The starting design is a 70-residue helical minibinder that lies against a HicB-like antitoxin domain-containing protein from Colwelliaceae.

Target sequence: MRFPIVLLFNPEKNDYKITVPDMPGCECRAKTMDMGLNEIIAVIESHLSLLAEYSEDIPKASTFETHVSKMEYRGGVWAVVDIDITPFLGKSHKINVTLPELLIKKIDERVATDAEHKTRSGFLATAAINELKNQL

Starting binder: MSLAEQLRRMYEEAAARNPAEDAFHMLVSIFRNLMEIATPKEQEELRVMFRQLLAENRPERAREEAAARQ

The predicted pose of the binder on its target:
Amino acid sequence: MRFPIVLLFNPEKNDYKITVPDMPGCECRAKTMDMGLNEIIAVIESHLSLLAEYSEDIPKASTFETHVSKMEYRGGVWAVVDIDITPFLGKSHKINVTLPELLIKKIDERVATDAEHKTRSGFLATAAINELKNQL
Amino acid sequence: MSLAEQLRRMYEEAAARNPAEDAFHMLVSIFRNLMEIATPKEQEELRVMFRQLLAENRPERAREEAAARQ
């Protein structure tokens, strides 16, 4: 999922404040933009991890066009961070599903050859996330 | 004032100045920051308070509170 972030230079402190409009309060300060970009990713992941721990919904990513006119972000540098939200969708539960036999074989062939999809359940989870992104 | 009481106070100030959705994410952020400086005993108190605040501010509760205000 792609979240907009804004970096604002503070000449009095000679540093950057990085904020996340979709997660108010997620922020950090850093001397360089590069350090700030690295730190804010960790802050976002910690925020999402807490939401997942307490069974809360992940915030929807907005566009920077939604926020660009706000006075609090005036003069800021906008960027987009791509976060793999799969770990934050909650605890895994075992469920029983019925699928066509040929489809199961095709899934198992993909899982056997693709390091990114190590298990049948991992493949199904990724496919479901992708389908839900199209419906959102 | 305990860290748990600080969590509630800081959240209430955020909720008074911000839309409910924004105040919710601010609550999560305040909790995370306080947990970083807390002792293990304080962390447990913070978790109890955080769960209370989450229960008070779920979408169902926000709808009930809006109806109560008329």
């Amino acid at each position: 999922m792609r979240f907009p972030i804004v970096l604002l230079f503070n000449p009095e402190k000679n540093d950057y404040k990085i904020t996340v409009p979709d997660m108010p309060g997620c922020e950090c300060r850093a001397k360089t933009m590069d350090m700030g970009l690295n730190e804010i990713i960790a802050v976002i992941e910690s925020h999402l991890s807490l939401l997942a721990e307490y069974s809360e919904d992940i915030p929807k990513a907005s566009t920077f066009e939604t926020h660009v006119s706000k006075m609090e972000y005036r003069g800021g540098v906008w960027a987009v961070v791509d976060i793999d939200i799969t770990p934050f969708l909650g605890k895994s539960h075992k469920i029983n599903v019925t699928l066509p036999e040929l489809l199961i074989k095709k899934i198992d062939e993909r899982v056997a050859t693709d390091a990114e999809h190590k298990t049948r359940s991992g493949f199904l989870a990724t496919a479901a996330i992708n389908e839900l992104k199209n419906q959102l | 004032m305990s860290l748990a009481e600080q969590l509630r106070r800081m959240y209430e100030e955020a909720a008074a100045r911000n839309p409910a959705e924004d105040a919710f994410h601010m609550l999560v952020s305040i909790f995370r920051n306080l947990m970083e400086i807390a002792t293990p005993k304080e962390q447990e108190e913070l978790r109890v308070m955080f769960r209370q605040l989450l229960a008070e501010n779920r979408p169902e509760r926000a709808r009930e509170e809006a109806a109560a205000r008329q």

The binder's second helix supplies much of the interface. Its D22, H25, M26 and S29 meet a target loop running from M23 to C26, while F24, V28, F31 and R32 cover a target helix bearing H47, L50 and L51. On the binder's third helix, F50, R51 and L54 gather around target Y54, and binder R58 forms a salt bridge with target E56.

All structures and binding effects here are computed predictions, not measurements. Mutated positions always belong to the binder.

## Trial 1: position 51

With R to K at position 51, predicted affinity rises sharply, and this variant becomes the running best. Lysine rests against target Y54 just as arginine does, keeping the positive charge in a smaller group. The contacts do not explain so large a gain.

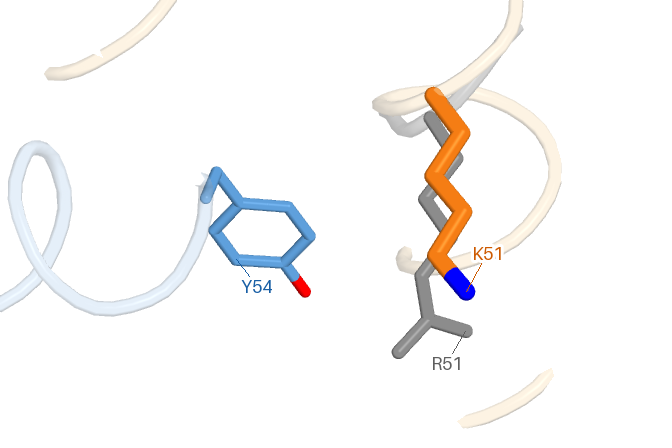
R to K at position 51, with the old side chain gray, the new one orange and target Y54 blue. In every panel, a dashed line is a polar contact in that particular model; only those that persist from model to model count as bonds in the text.

## Trial 2: positions 29 and 61

S to A at position 29 with R to K at position 61 is predicted to be very harmful, and both are discarded. Alanine still touches target G25 but lacks the hydroxyl that bonds to the backbone of target C26. Lysine keeps arginine's salt bridge to target E56 and adds a hydrogen bond to the target S55 backbone, so losing serine seems the likelier cause.

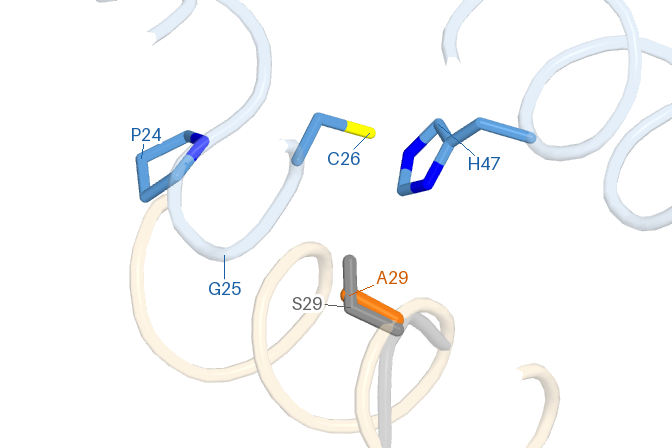
S to A at position 29, beside target P24, G25, C26 and H47.

## Trial 3: positions 32 and 58

Combining R to Q at position 32 with R to L at position 58 makes predicted affinity fall steeply. In the running best, binder R32 lies along target S46 and L50, and binder R58 pairs with target E56. Leucine cannot form that salt bridge, but the variant cannot be placed reliably, so its contacts are unknown.

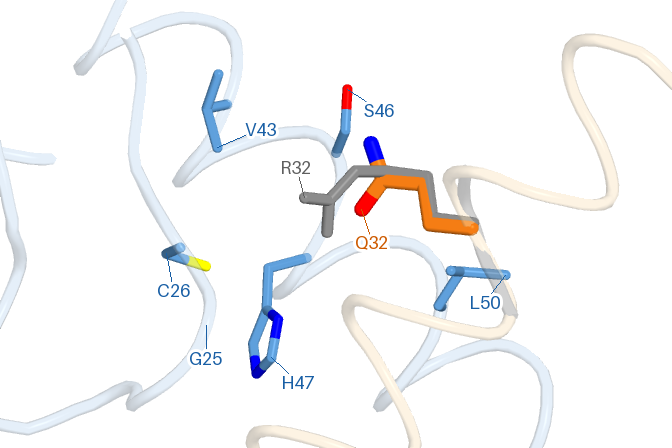
R to Q at position 32, overlaid on the earlier design's pose near target S46, H47 and L50.

## Trial 4: position 32

R to M at position 32, on its own, decreases predicted affinity. Methionine keeps the contacts with target S46 and L50 and adds target H47, while binder F50 reaches target L50. The extra packing does not account for a loss; arginine's charge or polar tip may matter here. Arginine stays.

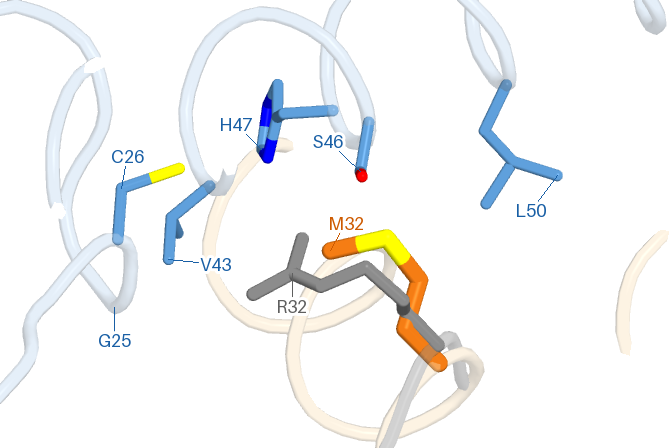
R to M at position 32, with target S46, H47 and L50.

## Trial 5: positions 28 and 54

V to Y at position 28 plus L to Y at position 54 is predicted to be strongly harmful. The original valine nestles among target H47, L50 and L51, and the leucine touches target Y54. No dependable pose emerges for the variant. Two bulky rings may crowd the interface, though neither is tested alone.

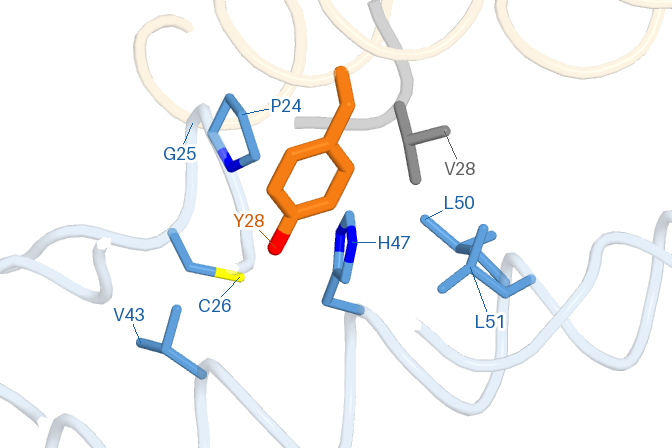
V to Y at position 28, with target H47, L50 and L51.

## Trial 6: positions 24 and 26

With F to R at position 24 and M to Y at position 26, predicted affinity increases, and both mutations enter the running best. Position 24 trades packing against target L51 and E56 for a salt bridge to E56 and a hydrogen bond to the target D57 backbone. A positive charge plausibly suits this acidic loop.

Tyrosine keeps methionine's packing and backbone hydrogen bond with target P24 and also covers target G25. Elsewhere, binder S29 and R58 gain hydrogen bonds to the backbones of target G25 and Y54, respectively, and binder L54 reaches target E56. Neither mutation can be credited separately.

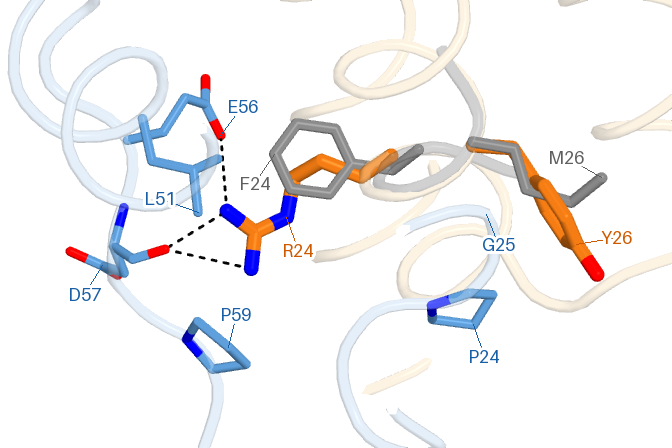
F to R at position 24 and M to Y at position 26, with target P24, G25, E56 and D57.

## Trial 7: position 31

F to L at position 31 is predicted to be harmless, but is not carried forward. Leucine touches target L50 as phenylalanine does, suggesting that the ring is dispensable. Binder R24 gains contact with target L51, and binder R47 gains a salt bridge to target E53 and a hydrogen bond to target Y54, all without net benefit.

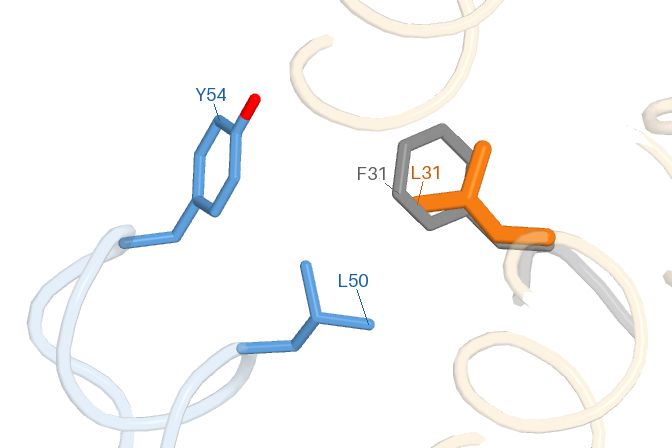
F to L at position 31, beside target L50 and Y54.

## Trial 8: positions 25 and 28

After H to Y at position 25 and V to L at position 28, predicted affinity falls sharply. Tyrosine retains target M23, P24 and P59 but loses histidine's packing and hydrogen bond with target H47. Leucine keeps valine's partners, and binder R61 gains a salt bridge to target D57. The lost histidine interaction is a plausible cause, although leucine's bulk could contribute.

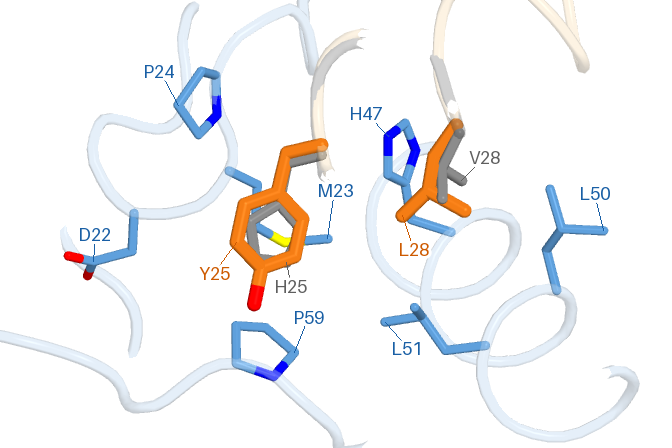
H to Y at position 25 and V to L at position 28, with target P24, H47, L50 and P59.

## Trial 9: positions 28 and 50

Pairing V to M at position 28 with F to Y at position 50 is predicted to be very harmful. The variant has no trustworthy placement. Methionine may be too long for valine's space among target H47, L50 and L51, or the added hydroxyl may disturb the packing against target Y54. The running best is unchanged.

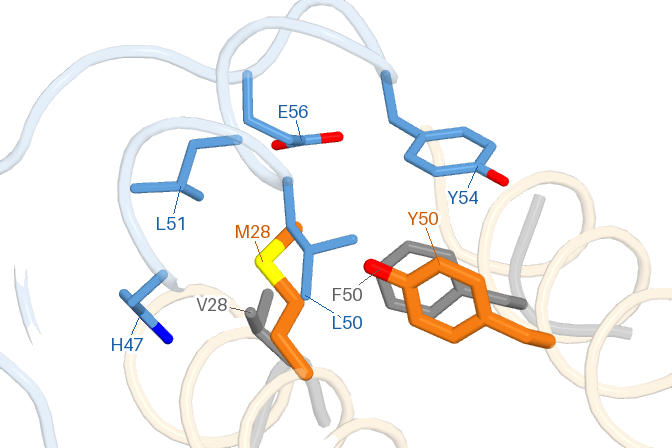
V to M at position 28 and F to Y at position 50, with target H47, L50, L51 and Y54.

## Trial 10: positions 24 and 50

R to F at position 24, together with F to L at position 50, greatly decreases predicted affinity. Phenylalanine again lies against target L51 and E56, giving up arginine's polar bonds to the acidic loop. The contacts that binder S29, L54 and R58 gain in trial 6 also vanish. Leucine still touches target Y54. This fits a useful role for binder R24 without isolating it.

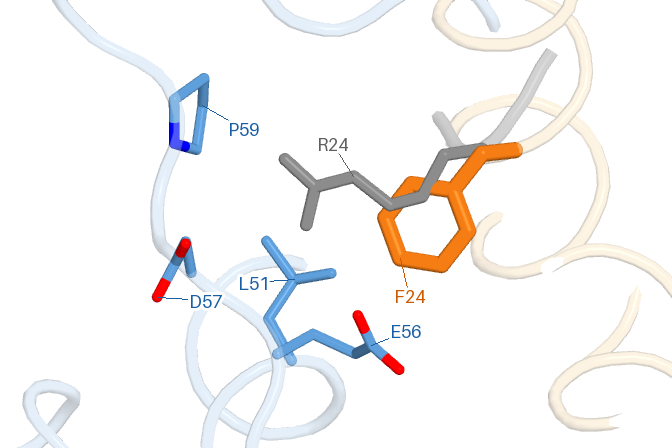
R to F at position 24, with target L51, E56, D57 and P59.

## Trial 11: position 47

R to W at position 47 is predicted to be highly harmful. Arginine only grazes target Y54, whereas tryptophan presses against target L50 and Y54, and binder R24 adds packing with target E56. These contacts leave the loss unexplained; the large ring or the missing charge may carry a cost.

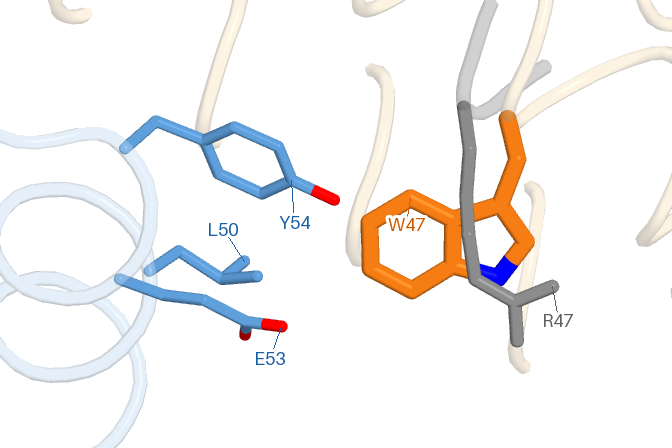
R to W at position 47, near target L50, E53 and Y54.

## Trial 12: positions 28 and 32

With V to H at position 28 and R to V at position 32, predicted affinity falls steeply. Both original residues touch target L50, and the variant's pose is too uncertain to read. A polar ring may sit poorly in valine's largely hydrophobic niche, while a short valine may not replace arginine's reach.

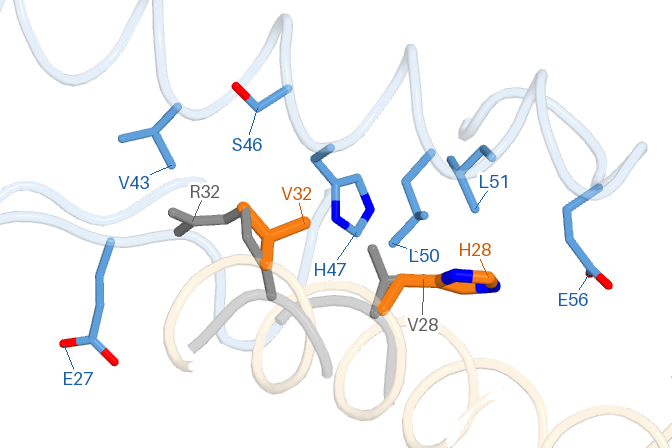
V to H at position 28 and R to V at position 32, with target S46, H47, L50 and L51.

## Trial 13: position 50

F to M at position 50 leaves predicted affinity about level, and the running best keeps phenylalanine. Methionine preserves the contact with target Y54, which binder F31 now also touches. A flexible hydrophobic chain can apparently stand in for the ring.

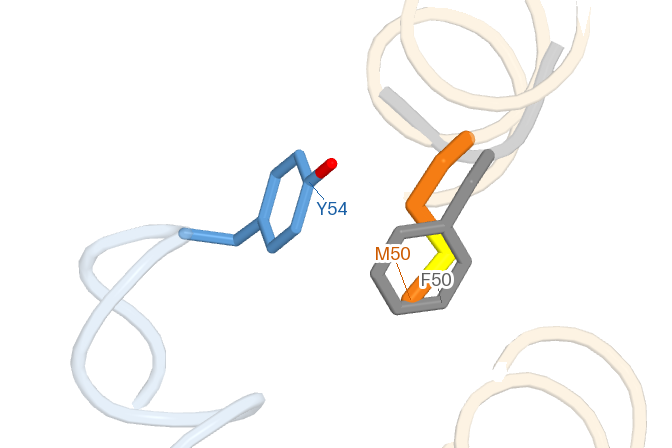
F to M at position 50, beside target Y54.

## Trial 14: positions 21 and 50

E to M at position 21 with F to L at position 50 is predicted to be very harmful. Glutamate brushes target P59, while methionine finds no stable partner. Leucine still meets target Y54. Binder S29 gains hydrogen bonds to target P24 and H47, but binder R24 loses its bond to target D57, and binder H25 and V28 lose packing against target H47 and L51, respectively. The same leucine appears in trial 10, making it a suspect, though an unproven one.

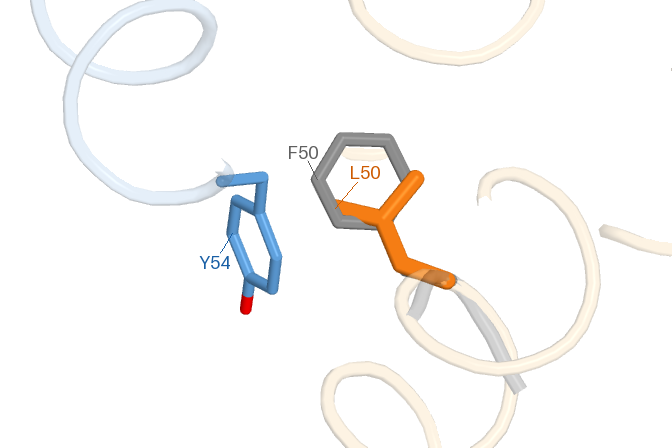
F to L at position 50, beside target Y54.

## Trial 15: positions 21 and 22

E to F at position 21 and D to N at position 22 together decrease predicted affinity. Phenylalanine makes no lasting target contact, asparagine keeps aspartate's contact with target P24, and binder S29 gains a hydrogen bond to target H47. The contacts offer no clear cause, though removing two negative charges or exposing a hydrophobic ring might matter.

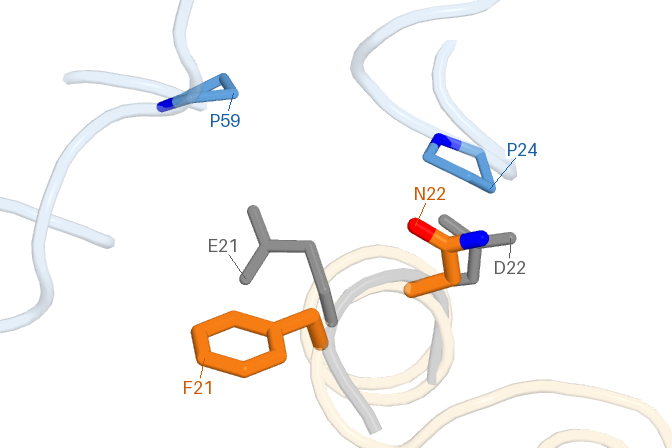
E to F at position 21 and D to N at position 22, with target P24 and P59.

## Trial 16: position 21

E to D at position 21 is predicted to be harmless, and is not adopted. The shorter side chain keeps its charge but loses the glancing contact with target P59, which therefore seems to contribute little.

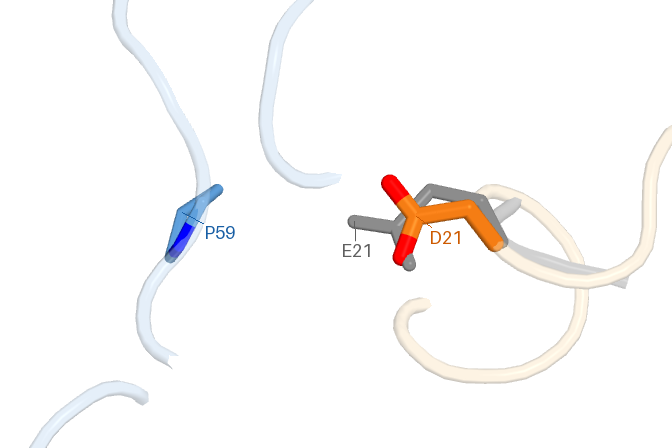
E to D at position 21, near target P59.

## The final design

The overall best is the design from trial 6, with predicted affinity far above the start and a confidently modelled interface. It carries R to K at position 51, F to R at position 24 and M to Y at position 26.

Final binder: MSLAEQLRRMYEEAAARNPAEDARHYLVSIFRNLMEIATPKEQEELRVMFKQLLAENRPERAREEAAARQ

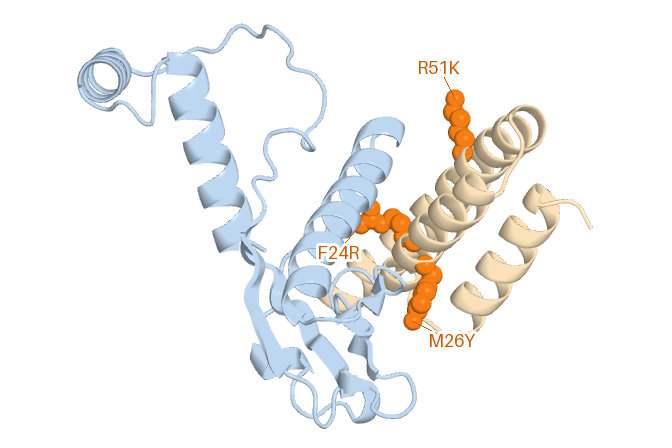
The final complex, with the target pale blue, the binder pale orange and the side chains that differ from the start as orange spheres.

## What this target wants

The predictions favor a hydrophobic center bordered by specific polar bonds. At the center, they favor a compact valine at binder position 28 against target H47, L50 and L51, with phenylalanine or leucine at 31. Around target Y54, they favor phenylalanine or methionine at binder position 50 and lysine over arginine at 51, with leucine retained at 54.

At the borders, the favored binder uses H25 to bond to target H47, and D22, Y26 and S29 to hold the loop around target P24. Binder R24, R58 and R61 supply positive charge around target E56, and arginine is preferred at 32.

The predictions argue against methionine at 32 and tryptophan at 47, even though both add contacts. They also caution against larger residues at 28, leucine or tyrosine at 50, hydrophobic residues at 21 and removing the hydrogen bonds at 25 or 29, although that evidence comes only from paired mutations.